# Reading a nanobody interface on a DSBA-like thioredoxin domain

The target is a DSBA-like thioredoxin domain-containing protein from Chryseobacterium; the chain used here may be one domain of it. The surface covered by the binder is mostly helical. Greasy side chains (L13, I18, I21, L27, F92) lie among lysines (K10, K14, K22) and one acid, E17. Beside them runs a loop, N24-V25-Y26, and the chain's tail adds L95 and K96.

The binder is a nanobody, a single antibody domain that makes contact through three loops (CDR1 to CDR3) and parts of its framework. Residues are numbered sequentially along each chain as shown.

Target sequence: MSNFNFERNKDFLKAVEIIAIKHNVYLSEILTVAEKIEKKDRMDYDDFHQLHKVIGIPFGFYVPQNEIVEGLVTNEKFLSTIIEISKNDYSFAKLK

Starting binder sequence: QVQLVESGGGLVQPGGSLRLSCVDSRSIISSRQNNWYRQAPGKERELVAALSILGVAVYADSVKGRFTISRDNAKNTVYLQMRDLKPEDTAVYYCNLRSNTPYIPSPWGQGTQVTVSS

Folding the sequences together gives this model.
Amino acid sequence: MSNFNFERNKDFLKAVEIIAIKHNVYLSEILTVAEKIEKKDRMDYDDFHQLHKVIGIPFGFYVPQNEIVEGLVTNEKFLSTIIEISKNDYSFAKLK
Amino acid sequence: QVQLVESGGGLVQPGGSLRLSCVDSRSIISSRQNNWYRQAPGKERELVAALSILGVAVYADSVKGRFTISRDNAKNTVYLQMRDLKPEDTAVYYCNLRSNTPYIPSPWGQGTQVTVSS
Repeated sequence: MSNFNFERNKDFLKAVEIIAIKHNVYLSEILTVAEKIEKKDRMDYDDFHQLHKVIGIPFGFYVPQNEIVEGLVTNEKFLSTIIEISKNDYSFAKLK
Repeated sequence: QVQLVESGGGLVQPGGSLRLSCVDSRSIISSRQNNWYRQAPGKERELVAALSILGVAVYADSVKGRFTISRDNAKNTVYLQMRDLKPEDTAVYYCNLRSNTPYIPSPWGQGTQVTVSS
């Protein structure tokens, strides 16, 4: 059972808000995936696919795919990676 | 009945300042991402500043350090303070209130012209 609560973690929520702005994606789409990860304390490949390929958040630039397959992306690693992504100076996505 | 009204644009010399206002008659600015976009003639509309629900401000690289986004919930108003204006800032500026979810409308204002001319 995970002790994390992403939806009450202010640092996580601010990071996700930044990512949503910079990548022109909806906050709810990110939080839906984050909830699945939180419950498992692990990002599985379906979670990675949803974040990286479907939503378009470049998670795979920060964590090698083999670490995802091996179950090494726990809630702690996911949180720190999301915070790291939010600090990157990517250009804004085009207006949809 | 409900709409966004931008104001505060005008003609200004390079290095000058303007403060844009966006008034929201629906009182939803605290529950939405507050955005300022701009569009120059012949160019695509681009995001210049955003203020998240939690109050995190994000800026385009071209305006960082010169523009400041803020809001006053009591006045239902979003501001864009523009300093050290340059000719390349010339554009129509639009405010937008973006929902956190895809199926809720994200209203736009009509825009306010900013012209920076030497």

Every structure here is computed, and whether a mutation helps or hurts binding is likewise a prediction that no experiment has checked. Each mutant is compared with the running best, which at first is the starting binder.

## 1. V56→P

What happens when V56, in the binder's CDR2, becomes proline?

Result: The mutant is predicted to be strongly deleterious, so the running best keeps V56. Valine packs against the target's K14 and I18. With P56 the model finds no dependable placement, so its new contacts cannot be read. Proline's rigid ring, which restricts the backbone, may be what this loop tolerates poorly.

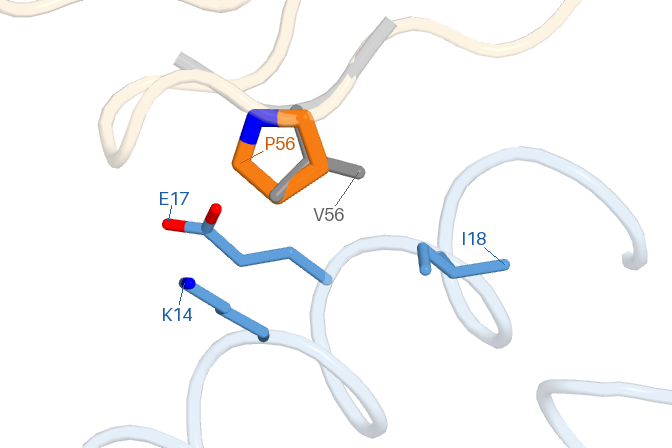
Close-up of V56→P with the target's K14, E17 and I18; the old side chain is gray, the new one orange and the target's residues blue. Throughout, dashed lines are the polar contacts of just the one model drawn; only those that persist from model to model count as bonds in the text.

## 2. S99→N

S99 sits in CDR3. Does asparagine serve in its place?

Result: By the model, this mutant is far less likely to bind, and S99 stays. Serine makes only marginal contact with the target's Y26, and the asparagine version has no trustworthy pose. So slight a contact does not explain so large a loss.

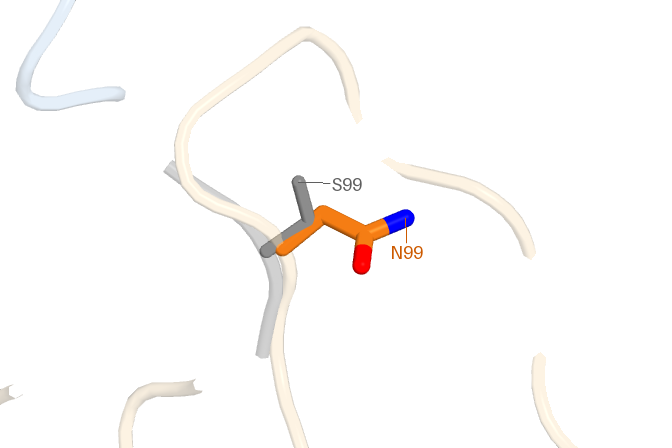
Close-up of S99→N; no target residue is close enough to be drawn.

## 3. L54→Y

L54 is another CDR2 residue. Can a tyrosine replace it?

Result: The calculation strongly disfavors the mutation, and the running best is unchanged. Leucine packs on the target's L13, K14 and E17, while its backbone hydrogen-bonds to E17. The model cannot place the tyrosine mutant reliably. Tyrosine is bulkier and more polar than leucine, which may not suit a spot that leucine fills.

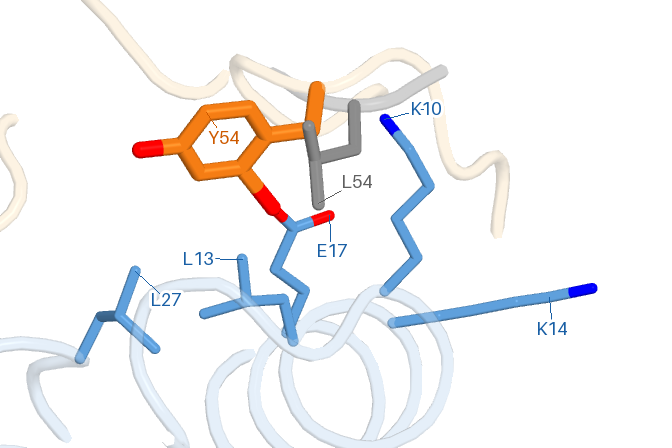
Close-up of L54→Y with the target's K10, L13, K14, E17 and L27.

## 4. A50→V

A50 lies in CDR2. Does a slightly larger greasy side chain improve on it?

Result: This mutant is predicted to be deleterious, though not among the severe losses, and A50 stays. Alanine packs on the target's I21; valine keeps that contact and adds F92. Elsewhere, however, the binder's N100 loses its backbone-to-backbone hydrogen bond with the target's L27. The added bulk may cost more than the extra greasy contact returns.

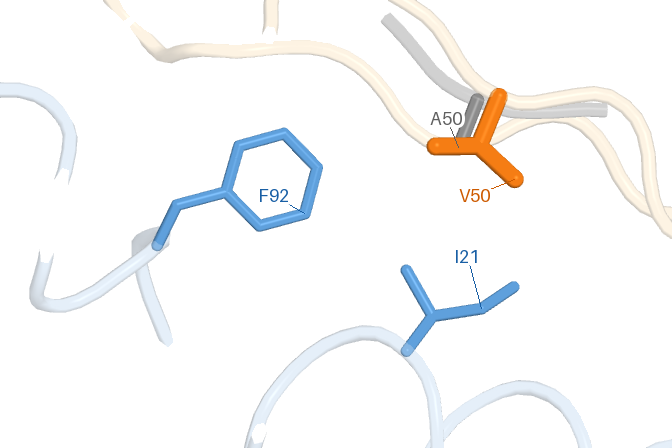
Close-up of A50→V with the target's I21 and F92.

## 5. V56→A

Position 56 again: what if the valine is trimmed to alanine?

Result: The mutation is predicted to be neutral, and the running best keeps V56. Alanine still packs on the target's I18 but gives up K14. The K14 contact therefore seems to matter little, which suggests that the trouble with P56 comes from proline itself rather than from lost packing.

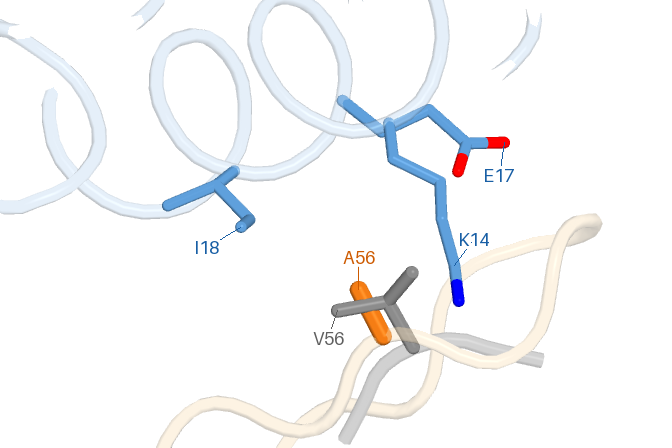
Close-up of V56→A with the target's K14, E17 and I18.

## 6. V58→L

V58 stands near the end of CDR2. Is leucine, one carbon larger, a better fit?

Result: The calculation favors this mutant, and the running best now carries L58. Valine and leucine touch the same target residues: I18, I21, K22 and F92. As the list of partners does not change, the gain may come from leucine's larger greasy surface against them.

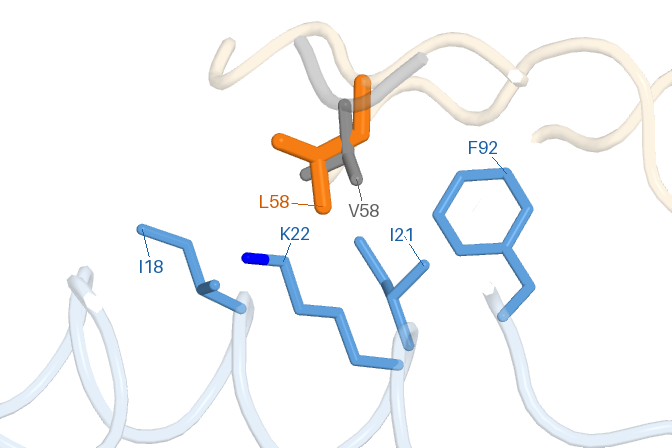
Close-up of V58→L with the target's I18, I21, K22 and F92.

## 7. S52→V

S52 is a small polar residue in CDR2. Can valine, similar in size but greasy, stand in?

Result: The mutant is far less likely to bind, according to the model, and S52 remains. Serine packs on the target's E17 and hydrogen-bonds to it. The valine version has no settled pose. Valine's side chain cannot form a hydrogen bond, a likely reason for the loss beside an acid.

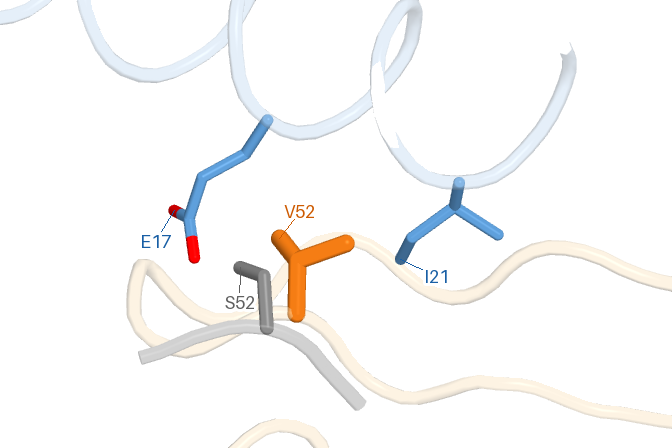
Close-up of S52→V with the target's E17 and I21.

## 8. Q33→V / S52→D / T101→R

Three mutations arrive together, one in each CDR. How does the combination fare?

Result: It is predicted to be strongly deleterious, and none of the three is carried forward. In the running best, Q33 packs on the target's I21, S52 bonds to and packs on E17, and T101 packs on S28. The mutant gives no reliable pose. D52 would bring a negative charge toward the negative E17, a plausible problem, but the blame cannot be divided among the three.

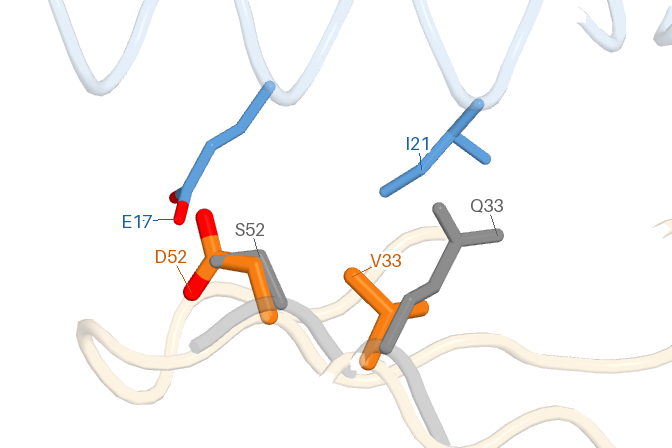
Close-up of S52→D and Q33→V, with the mutant laid onto the earlier design's pose, beside the target's E17 and I21.

## 9. R98→K

R98 is in CDR3. Does lysine, which keeps the positive charge, do as well as arginine?

Result: It is predicted to be beneficial, and K98 joins the running best. Arginine hydrogen-bonds to the side chain and backbone of the target's N24 and packs on N24 and Y26. Lysine keeps the N24 side-chain bond and the Y26 packing, and bonds to the backbone of V25 instead of N24. The slimmer lysine may simply fit this loop better.

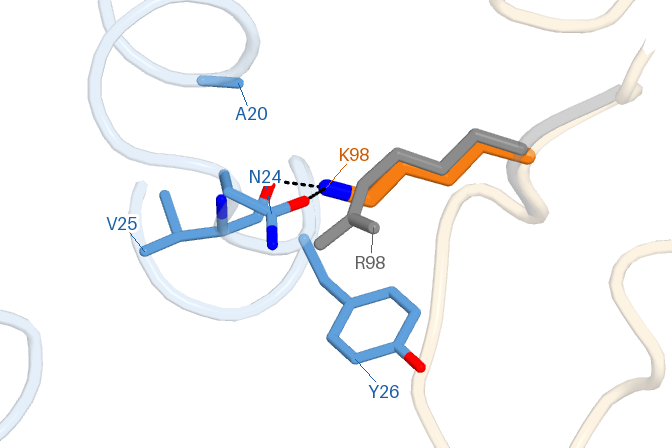
Close-up of R98→K with the target's A20, N24, V25 and Y26.

## 10. S99→A / N100→Q / I104→D

All three of these residues belong to CDR3. What do the mutations do as a set?

Result: The set is more likely to bind, by the model, and all three mutations enter the running best. A99 grazes the target's Y26 just as S99 does. Q100 keeps the backbone hydrogen bonds to L27 and S28 but loses N100's packing on L27. Residue 104 has no steady target contact before or after. These contacts do not account for the gain, and no single mutation can claim it.

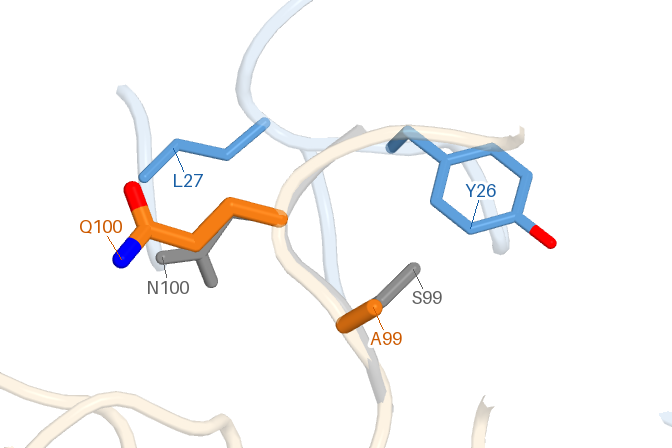
Close-up of N100→Q and S99→A with the target's Y26 and L27.

## 11. K98→I

Position 98 returns. Can a greasy isoleucine take over from K98?

Result: The calculation strongly disfavors it, and K98 stays. Lysine hydrogen-bonds to the target's N24 and to the backbone of V25, and packs on Y26. The isoleucine mutant has no dependable pose. Isoleucine has neither a charge nor a side-chain hydrogen bond to offer, so the loss of those polar links is a reasonable suspect.

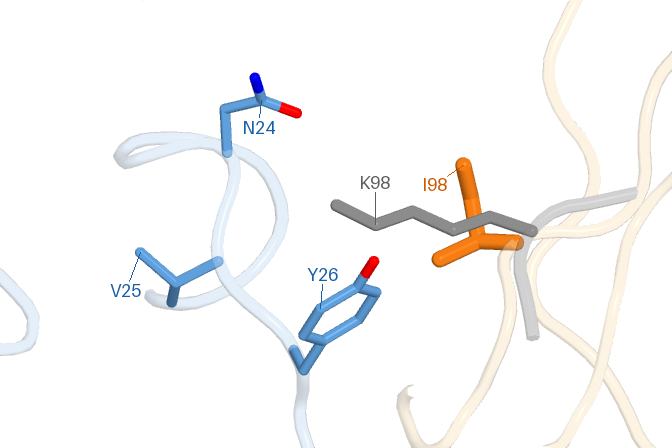
Close-up of K98→I with the target's N24, V25 and Y26.

## 12. P102→A

P102 is further along CDR3. Is its proline ring needed?

Result: Apparently not: the mutant is predicted to be neutral, and the running best keeps P102. Proline and alanine both pack on the target's Y26. A small side chain seems to be enough for that contact.

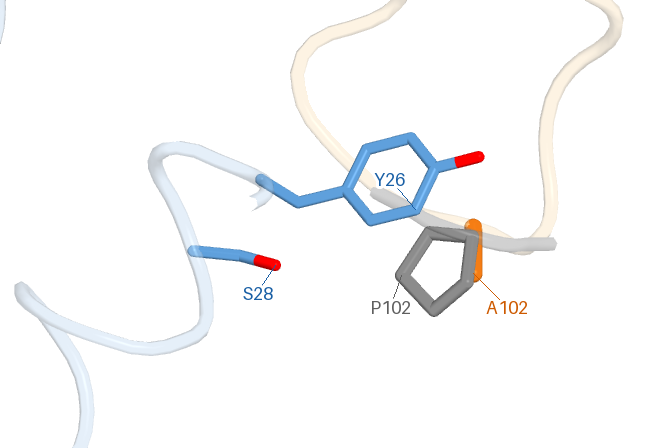
Close-up of P102→A with the target's Y26 and S28.

## 13. I53→T / A99→T / P102→R

One mutation in CDR2 is joined by two in CDR3. Does the running best absorb them?

Result: No; the trio is predicted to be strongly deleterious, and none is kept. Before the change, I53 hydrogen-bonds to the target's E17 through its backbone, A99 grazes Y26 and P102 packs on Y26. Afterwards no pose is trustworthy. Arginine at 102 is a large, charged replacement, but the result cannot be pinned on it or on either threonine.

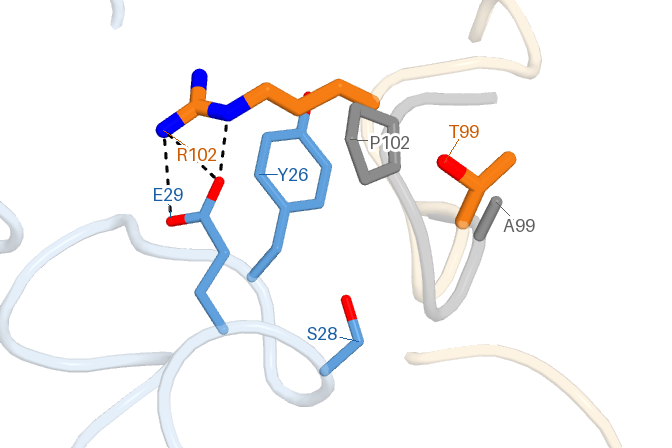
Close-up of P102→R and A99→T with the target's Y26, S28 and E29.

## 14. K98→R / P102→V / S106→Q

Arginine comes back at 98, along with two other CDR3 mutations. What does the model make of them?

Result: The mutant is far less likely to bind, by its estimate, and the running best stands. K98 bonds to the target's N24 and the backbone of V25 and packs on Y26; P102 also packs on Y26, and S106 hardly reaches it. The mutant's placement is unreliable. Arginine already looks weaker than lysine at 98 in the earlier comparison, but here its share cannot be separated from the others'.

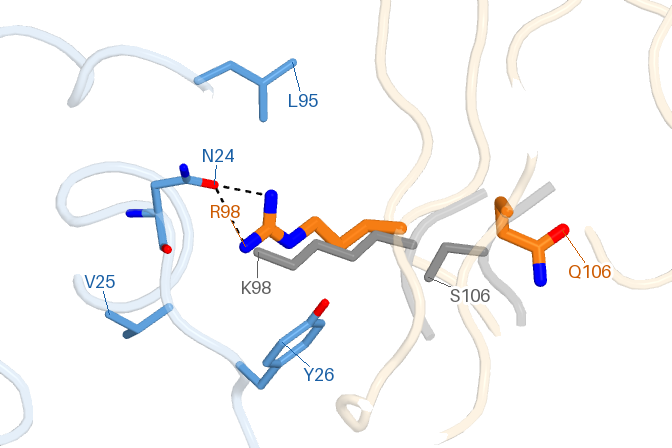
Close-up of K98→R and S106→Q with the target's N24, V25, Y26 and L95.

## 15. L58→F

Leucine now occupies position 58. Does a still larger, aromatic side chain do better?

Result: This mutation is predicted to be strongly deleterious, and L58 stays. Leucine packs on the target's I18, I21 and K22; phenylalanine keeps I21 and K22 but loses I18. The flat, bulky ring probably fits this greasy patch less well than leucine does.

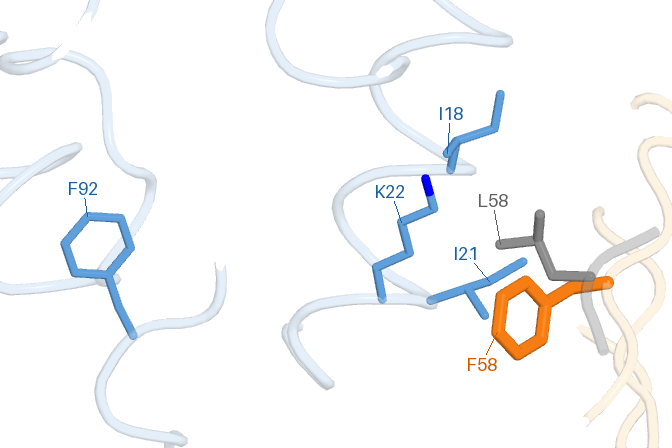
Close-up of L58→F with the target's I18, I21, K22 and F92.

## 16. P102→M

Would a long, flexible methionine at 102 find more to hold?

Result: The model sees a neutral change, so P102 is retained. Methionine packs on the target's Y26, as proline does, while the neighboring T101 loses its packing on S28. The longer side chain brings no visible new contact.

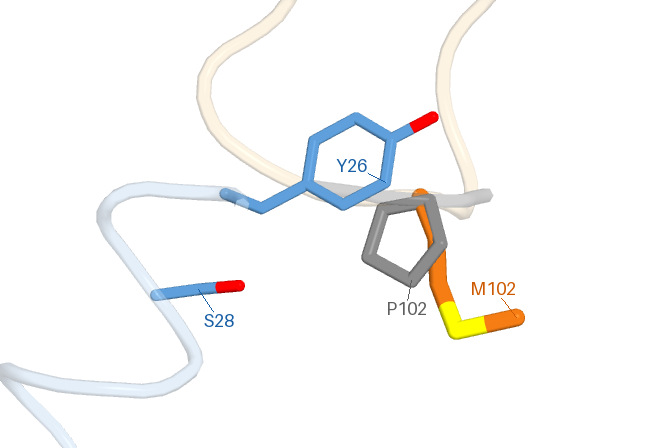
Close-up of P102→M with the target's Y26 and S28.

## 17. S52→K / K98→Q / P102→M

A CDR2 mutation is combined with two in CDR3. Is the set an improvement?

Result: It is strongly disfavored by the calculation, and the running best is unchanged. S52 bonds to the target's E17, K98 to N24 and the backbone of V25, and P102 packs on Y26. No reliable pose replaces these contacts. P102→M alone is neutral, so suspicion falls on S52→K, K98→Q or the combination. K52's positive charge, opposite to that of E17, does not rescue the set.

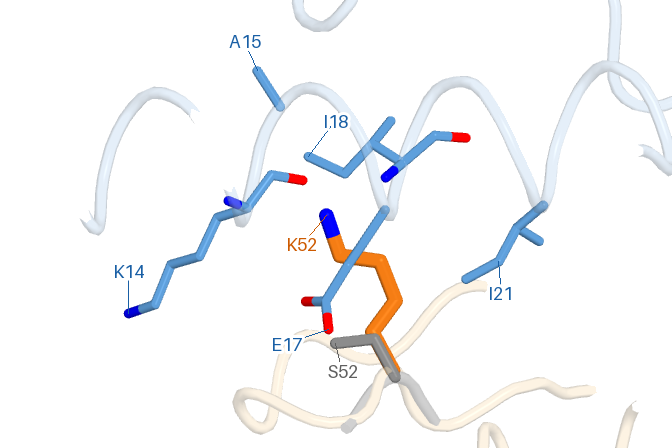
Close-up of S52→K, with the mutant laid onto the earlier design's pose, beside the target's K14, A15, E17, I18 and I21.

## The overall best

The overall best is the running best after mutant 10: the starting binder with V58→L / R98→K / S99→A / N100→Q / I104→D. It is predicted to be far more likely to bind than the start.

Final binder sequence: QVQLVESGGGLVQPGGSLRLSCVDSRSIISSRQNNWYRQAPGKERELVAALSILGVALYADSVKGRFTISRDNAKNTVYLQMRDLKPEDTAVYYCNLKAQTPYDPSPWGQGTQVTVSS

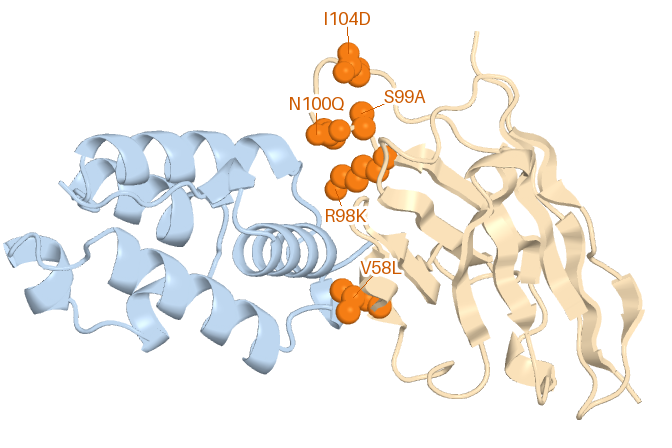
The whole final complex, with the target pale blue, the binder pale orange and the side chains that differ from the start shown as orange spheres.

## What this target wants from a binder

The predictions favor a CDR2 that sets greasy side chains on the target's helix and a small polar one by E17. At 58, leucine does better than valine or phenylalanine. At 54, leucine is preferred to tyrosine, and at 50, alanine to valine. Position 56 accepts valine or alanine but not proline. At 52, serine suits E17 and valine does not; aspartate and lysine appear only in failing combinations, so their own effects remain open.

In CDR3, the predictions favor lysine at 98, where it can bond to N24 and the backbone of V25; isoleucine fares badly, and arginine less well than lysine. Position 100 supplies backbone bonds to L27 and S28. Position 102 needs only modest packing on Y26, which proline, alanine and methionine all provide. At 99, asparagine is best avoided, while alanine is known to work only alongside N100→Q and I104→D.

Overall, the predictions advise against extra bulk at 50 and 54, an aromatic ring at 58, and the loss of polar side chains at 52 and 98.